Interviewer: Which surface of the target, the Fe-S cluster assembly protein HesB from Actinomycetota, does this minibinder cover?

Designer: It lies along two exposed strand edges, pairing with each through backbone hydrogen bonds, and reaches nearby hydrophobic side chains and the end of a helix. All structures and binding effects here are computed, not measured.

Interviewer: The target sequence is: MLTLTDTAADIVKQIADQVPDADASGLRISTTEQGAETGLTLTAAAVPEPGDQVLDEHGARVFLDETAAAILDDKVLDAQVQPDGAVAFDVAQQS

The 92-residue starting binder is: SKSYRFYPTVPLKLDDPKKIMLLVPVAKEGGEGPPSAAVYIVPPEEAKKILEKAIKEWEELVKKYGDPYKVELEMLKEVLKKVEKEIERRRQ

A model of the two together, with the target as the first chain:
Amino acid sequence: MLTLTDTAADIVKQIADQVPDADASGLRISTTEQGAETGLTLTAAAVPEPGDQVLDEHGARVFLDETAAAILDDKVLDAQVQPDGAVAFDVAQQS
Amino acid sequence: SKSYRFYPTVPLKLDDPKKIMLLVPVAKEGGEGPPSAAVYIVPPEEAKKILEKAIKEWEELVKKYGDPYKVELEMLKEVLKKVEKEIERRRQ
Repeated sequence: MLTLTDTAADIVKQIADQVPDADASGLRISTTEQGAETGLTLTAAAVPEPGDQVLDEHGARVFLDETAAAILDDKVLDAQVQPDGAVAFDVAQQS
Repeated sequence: SKSYRFYPTVPLKLDDPKKIMLLVPVAKEGGEGPPSAAVYIVPPEEAKKILEKAIKEWEELVKKYGDPYKVELEMLKEVLKKVEKEIERRRQ
């Protein structure tokens, strides 16, 4: 199961708070296939889609489509604020 | 197992109507290492500048490495078109 660092959880909550009129918002990770490569997309979402894996780490909600859940099952999501104000998300191995 | 990368995307309506969410993959020379992406929550005009800079960077990656980066470059250009449409819409 994907885990979040404390920093990533805080940032996920901050992004989710920007979704209008949504009490159950979170960060959605979805996939697009291009040949043998899988693209991951991150976006803020008001609700999970049907079939999403739903993670909630102390109010930090992450919604994973089925393929993303499989790819990220043994991973850690980290985040850092960059000097230009952007948030960099990184994926690392849990062990 | 499968290789995976972050793909650029825009956006979602945010609570602040002056801003949009923009996802830009972080360029990794040679495609090595875990995937990384930057998220910007900025006005559309600033998002356009960020995308134009990213497109120049990805054009260099395509020259150097070819096809893996070509898909991402085309997606960045599509995202730029969406941002340009949003700028035009807001002027209406």

What does P11N do, in the binder's second strand?

Designer: It is predicted to strengthen binding greatly and becomes the running best. Proline makes no lasting contact, whereas asparagine rests against target T43 and A44 and hydrogen-bonds to the A44 backbone. A polar side chain probably suits this exposed backbone, and removing proline may also help the binder's strand.

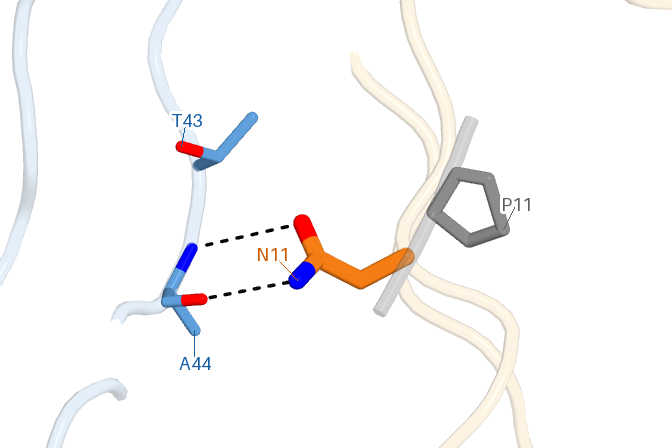
P11N beside target T43 and A44, with the old side chain gray, the new one orange and target residues blue. Only one of the repeated predictions is pictured each time, with dashes for its possible hydrogen bonds; the text counts only contacts that most of the models share.

Interviewer: And D15K, in a loop?

Designer: This variant ranks higher and is carried forward. Lysine keeps aspartate's contacts with target Q18 and P20, adds D17 and V19, and hydrogen-bonds to the D17 backbone. Its length and positive charge plausibly suit the carbonyls at this helix end.

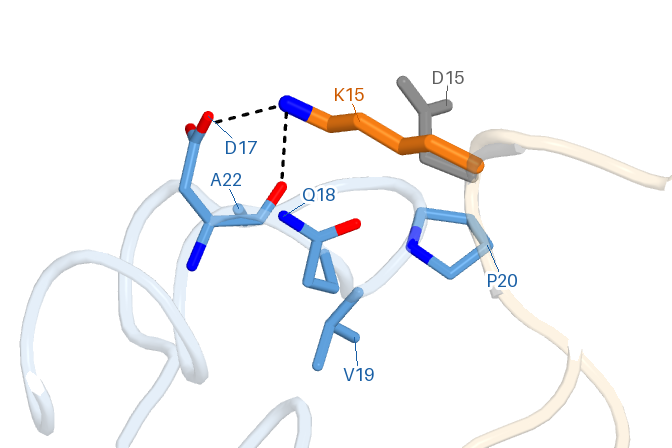
D15K with target D17, Q18, V19, P20 and A22.

Interviewer: What about L23S/A38K, in the third and fourth strands?

Designer: The pair is predicted to boost binding and joins the running best. Serine largely gives up leucine's contact with target L42. Lysine, reaching beyond alanine, lies against target Q82, A86 and A88 and forms a salt bridge with D84. That could outweigh the loss, but neither substitution is tested alone.

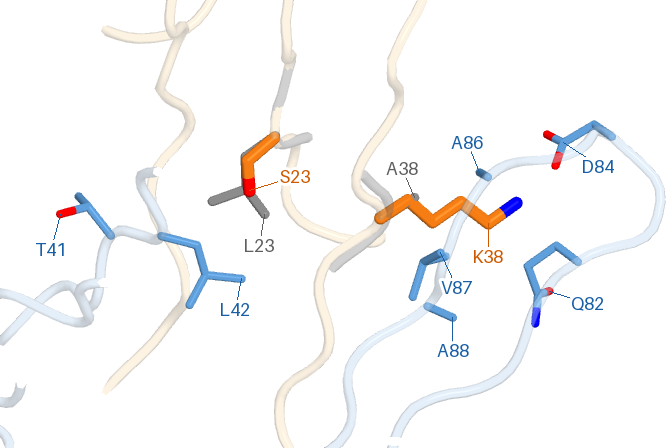
L23S/A38K with target residues including L42, Q82, D84, A86 and A88.

Interviewer: How does S36V fare in the fourth strand?

Designer: It ranks about level, so serine stays. Valine trades contact with target D90 for A88, while binder F6 loses target V91. The shifts may cancel out.

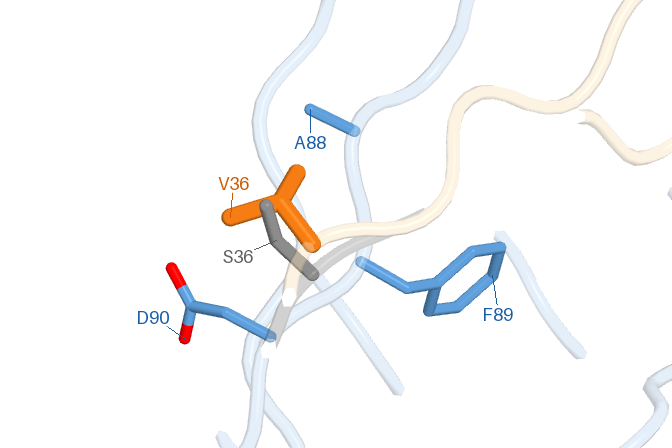
S36V near target A88, F89 and D90.

Interviewer: What happens with N11P/Y65S?

Designer: It is expected to be a much weaker binder and is dropped. Proline loses the hydrogen bond to target A44 and only grazes T43 and A44. Binder position 65, in the first helix, has no stable target contact either way, so any effect there is presumably indirect.

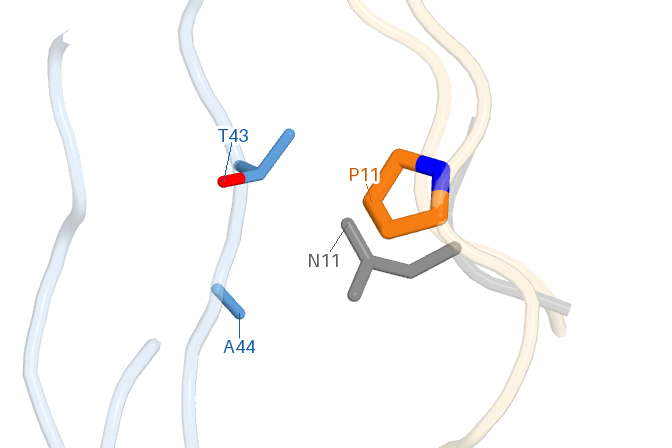
N11P beside target T43 and A44.

Interviewer: And R5N/T9A, in the first two strands?

Designer: Predicted binding is essentially unchanged, and neither is kept. Asparagine loses the salt bridge to target E37 and backbone pairing with T38, retaining L40. Alanine sheds most contact with target T41 and T43 and a hydrogen bond to L42. The contacts don't explain this tolerance.

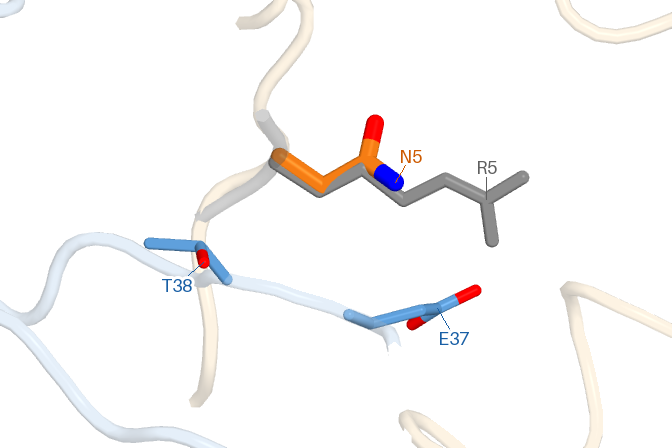
R5N with target E37 and T38.

Interviewer: What about the loop substitutions L14K/P35R?

Designer: That variant is inferior by the score and is set aside. Lysine sits closer to target Q18 than leucine does, while arginine, like proline, only brushes F89, D90 and V91. Binder M21 loses target A44, but other contacts appear, leaving the cause unclear.

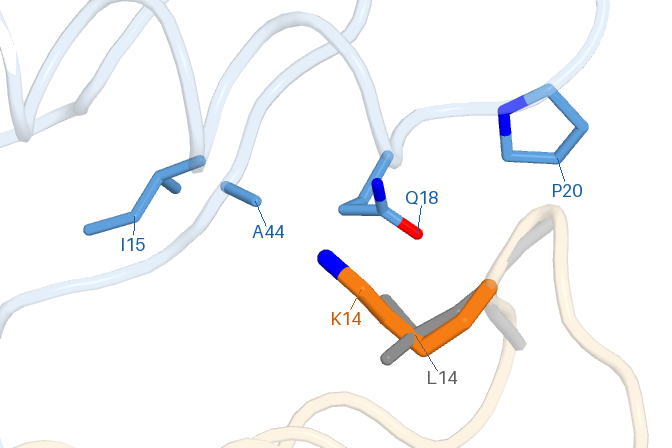
L14K near target I15, Q18, P20 and A44.

Interviewer: What does F6Y do in the first strand?

Designer: It ranks about the same, and phenylalanine remains. Tyrosine keeps target L40 and L42 but loses V91. This hydrophobic patch seems to accept either ring.

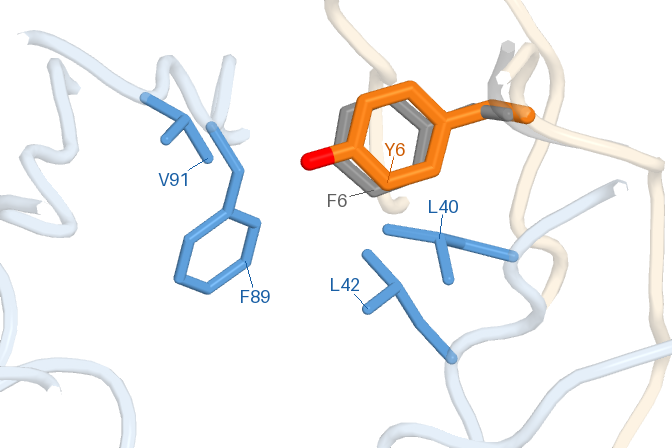
F6Y among target L40, L42, F89 and V91.

Interviewer: And K2T, near the binder's amino terminus?

Designer: It is expected to bind about as well and is not adopted. A salt bridge with target E33 gives way to contact with I71, perhaps an even exchange.

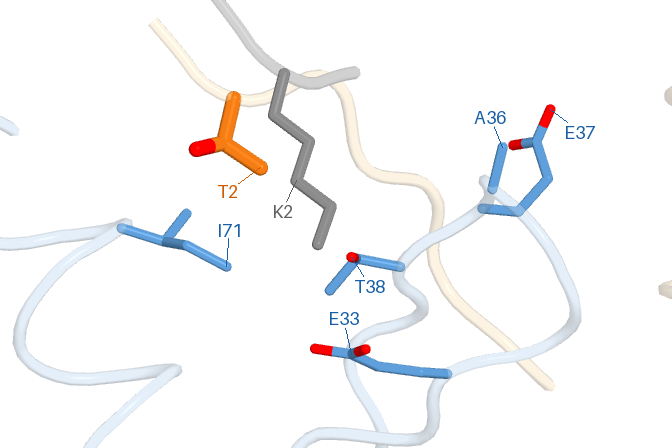
K2T with target E33, A36, E37, T38 and I71.

Interviewer: How about K13F, in a loop?

Designer: It is equivalent by the score, so lysine stays. Both side chains merely skim target P20, so the ring apparently finds little to cover.

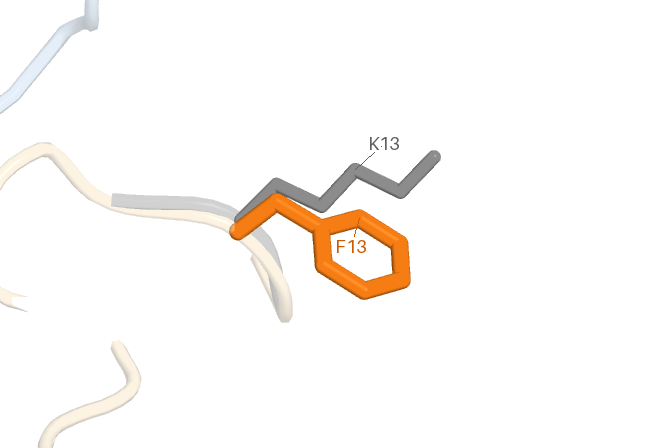
K13F, with no target residue near enough to be drawn.

Interviewer: What comes of Y40H/P68Q?

Designer: The ranking hardly moves, and the running best stands. In the fourth strand, histidine meets target A86 as tyrosine does. In the second helix, glutamine loses only proline's faint touch on target E37.

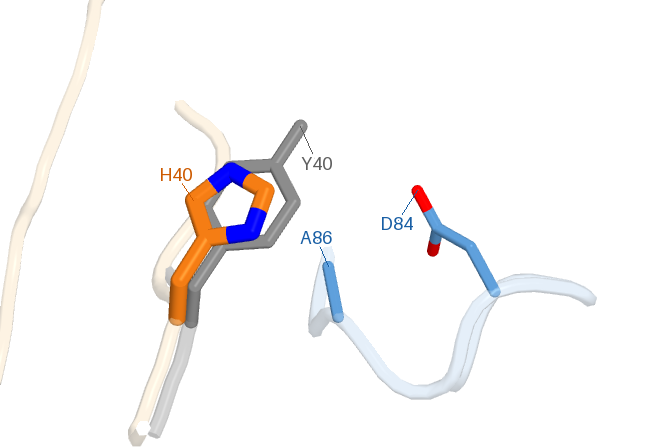
Y40H near target D84 and A86.

Interviewer: And the fourth-strand neighbors S36L/A37F?

Designer: They are predicted to leave binding much as it is and are not retained. Leucine still contacts target D90. Phenylalanine preserves backbone pairing with target F89 and adds packing against L42 and F89, but binder F6 loses L42 and V91. The two rings may compete for one patch.

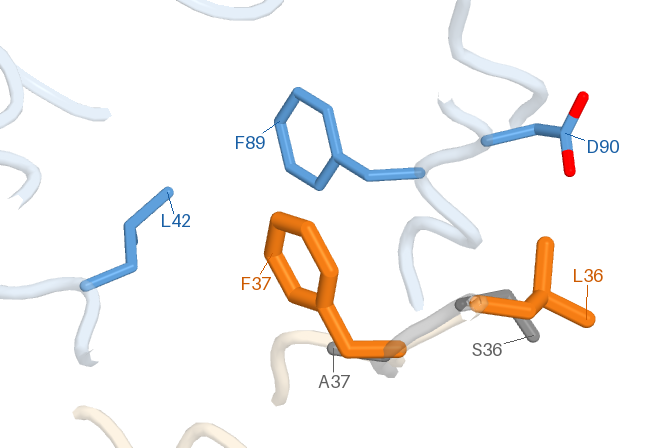
S36L/A37F with target L42, F89 and D90.

Interviewer: What does Y4N do in the first strand?

Designer: It ranks alongside the running best, which keeps tyrosine. The ring's packing against target T38, L40 and I71 mostly disappears. Meanwhile binder P35 and S36 gain hydrogen bonds to target V91 and D90, respectively, possibly compensating along the other edge.

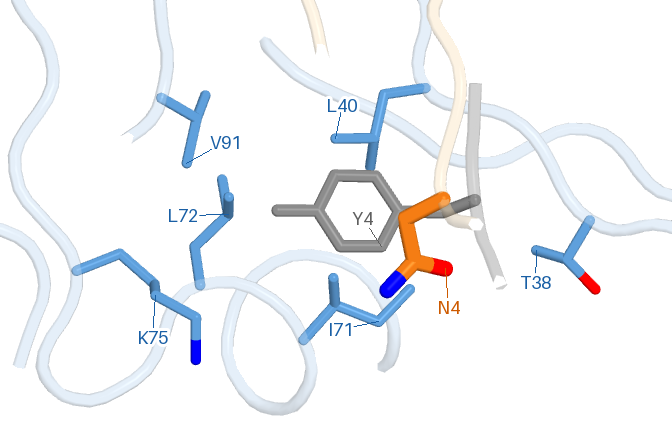
Y4N amid target residues including T38, L40 and I71.

Interviewer: And I41H, in the fourth strand?

Designer: Expected binding is similar, and isoleucine stays. Histidine scarcely reaches target Q18, where isoleucine rests, suggesting that this contact contributes little.

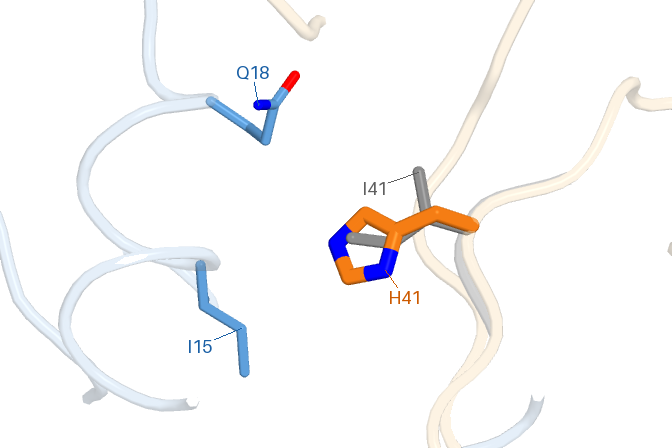
I41H beside target I15 and Q18.

Interviewer: How does S3Q/R5Y compare?

Designer: It is neither superior nor inferior by the score and is left behind. Glutamine loses serine's marginal contacts from the opening loop. Tyrosine replaces the salt bridge to target E37 with packing, and keeps backbone pairing with L40 but not T38. Again, arginine seems dispensable.

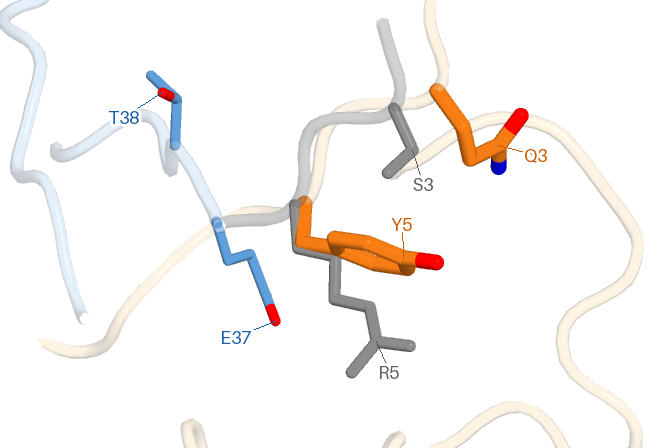
S3Q/R5Y with target E37 and T38.

Interviewer: What about V39I, in the fourth strand?

Designer: It ranks about equal, so valine remains. Isoleucine keeps the backbone bond to target V87 and contact with F89, and also reaches I15 and L42. Why that brings no predicted gain is unclear.

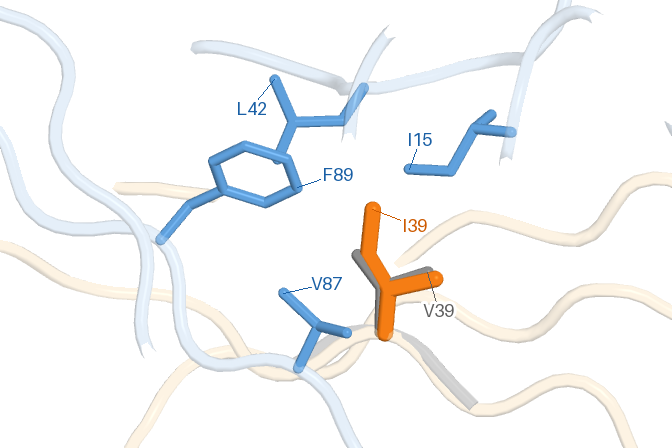
V39I among target I15, L42, V87 and F89.

Interviewer: And N11P alone?

Designer: It is predicted to diminish binding, so asparagine stays. The hydrogen bond to target A44 and most packing there vanish, and binder T9 loses its hold on target L42 and T43. The drop is smaller than with N11P/Y65S, suggesting that Y65S carries its own cost in that pair.

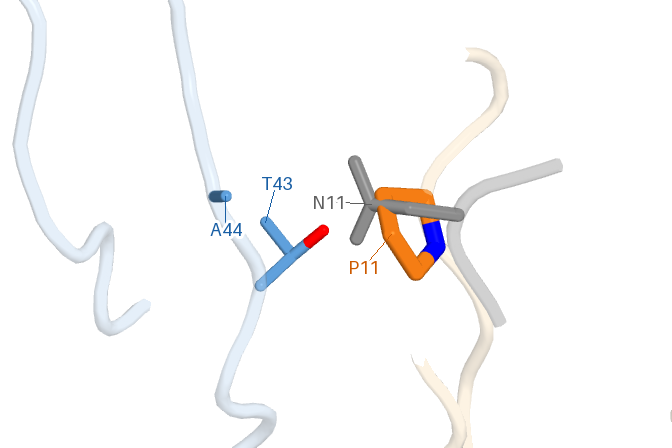
N11P with target T43 and A44.

Interviewer: Which design is best overall?

Designer: The one carrying P11N/D15K/L23S/A38K. It ranks far higher than the start, and its interface is predicted with confidence. Its sequence is: SKSYRFYPTVNLKLKDPKKIMLSVPVAKEGGEGPPSAKVYIVPPEEAKKILEKAIKEWEELVKKYGDPYKVELEMLKEVLKKVEKEIERRRQ

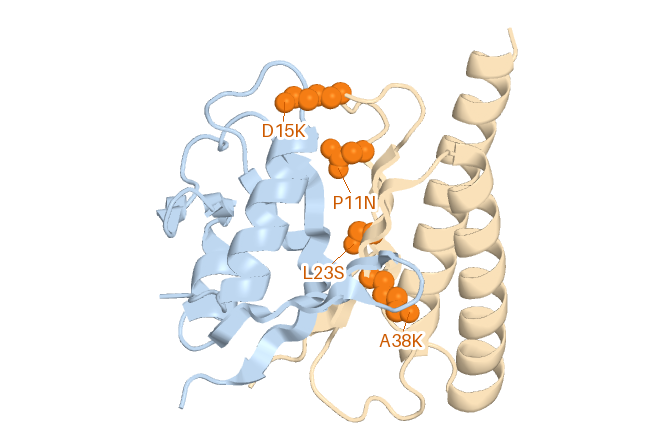
The final complex, with the target pale blue, the binder pale orange and side chains differing from the start as orange spheres.

Interviewer: So what does this target want from a binder?

Designer: The predictions favor pairing along both strand edges: binder R5 and Y7 with target L40, and binder A37 and V39 with target F89 and V87. Between them, an aromatic ring at binder position 6 covers target L40 and L42.

The clearest side-chain preferences are asparagine at binder position 11 and lysine at 15, both hydrogen-bonding to target backbone. Lysine at 38, facing target D84, is favored together with serine at 23.

The predictions argue against proline at binder position 11, especially with Y65S, and against the L14K/P35R pair. Extra hydrophobic bulk at positions 13, 36, 37 and 39 brings no predicted benefit in these variants. With the strands paired, this surface appears to favor well-placed polar side chains around their margins.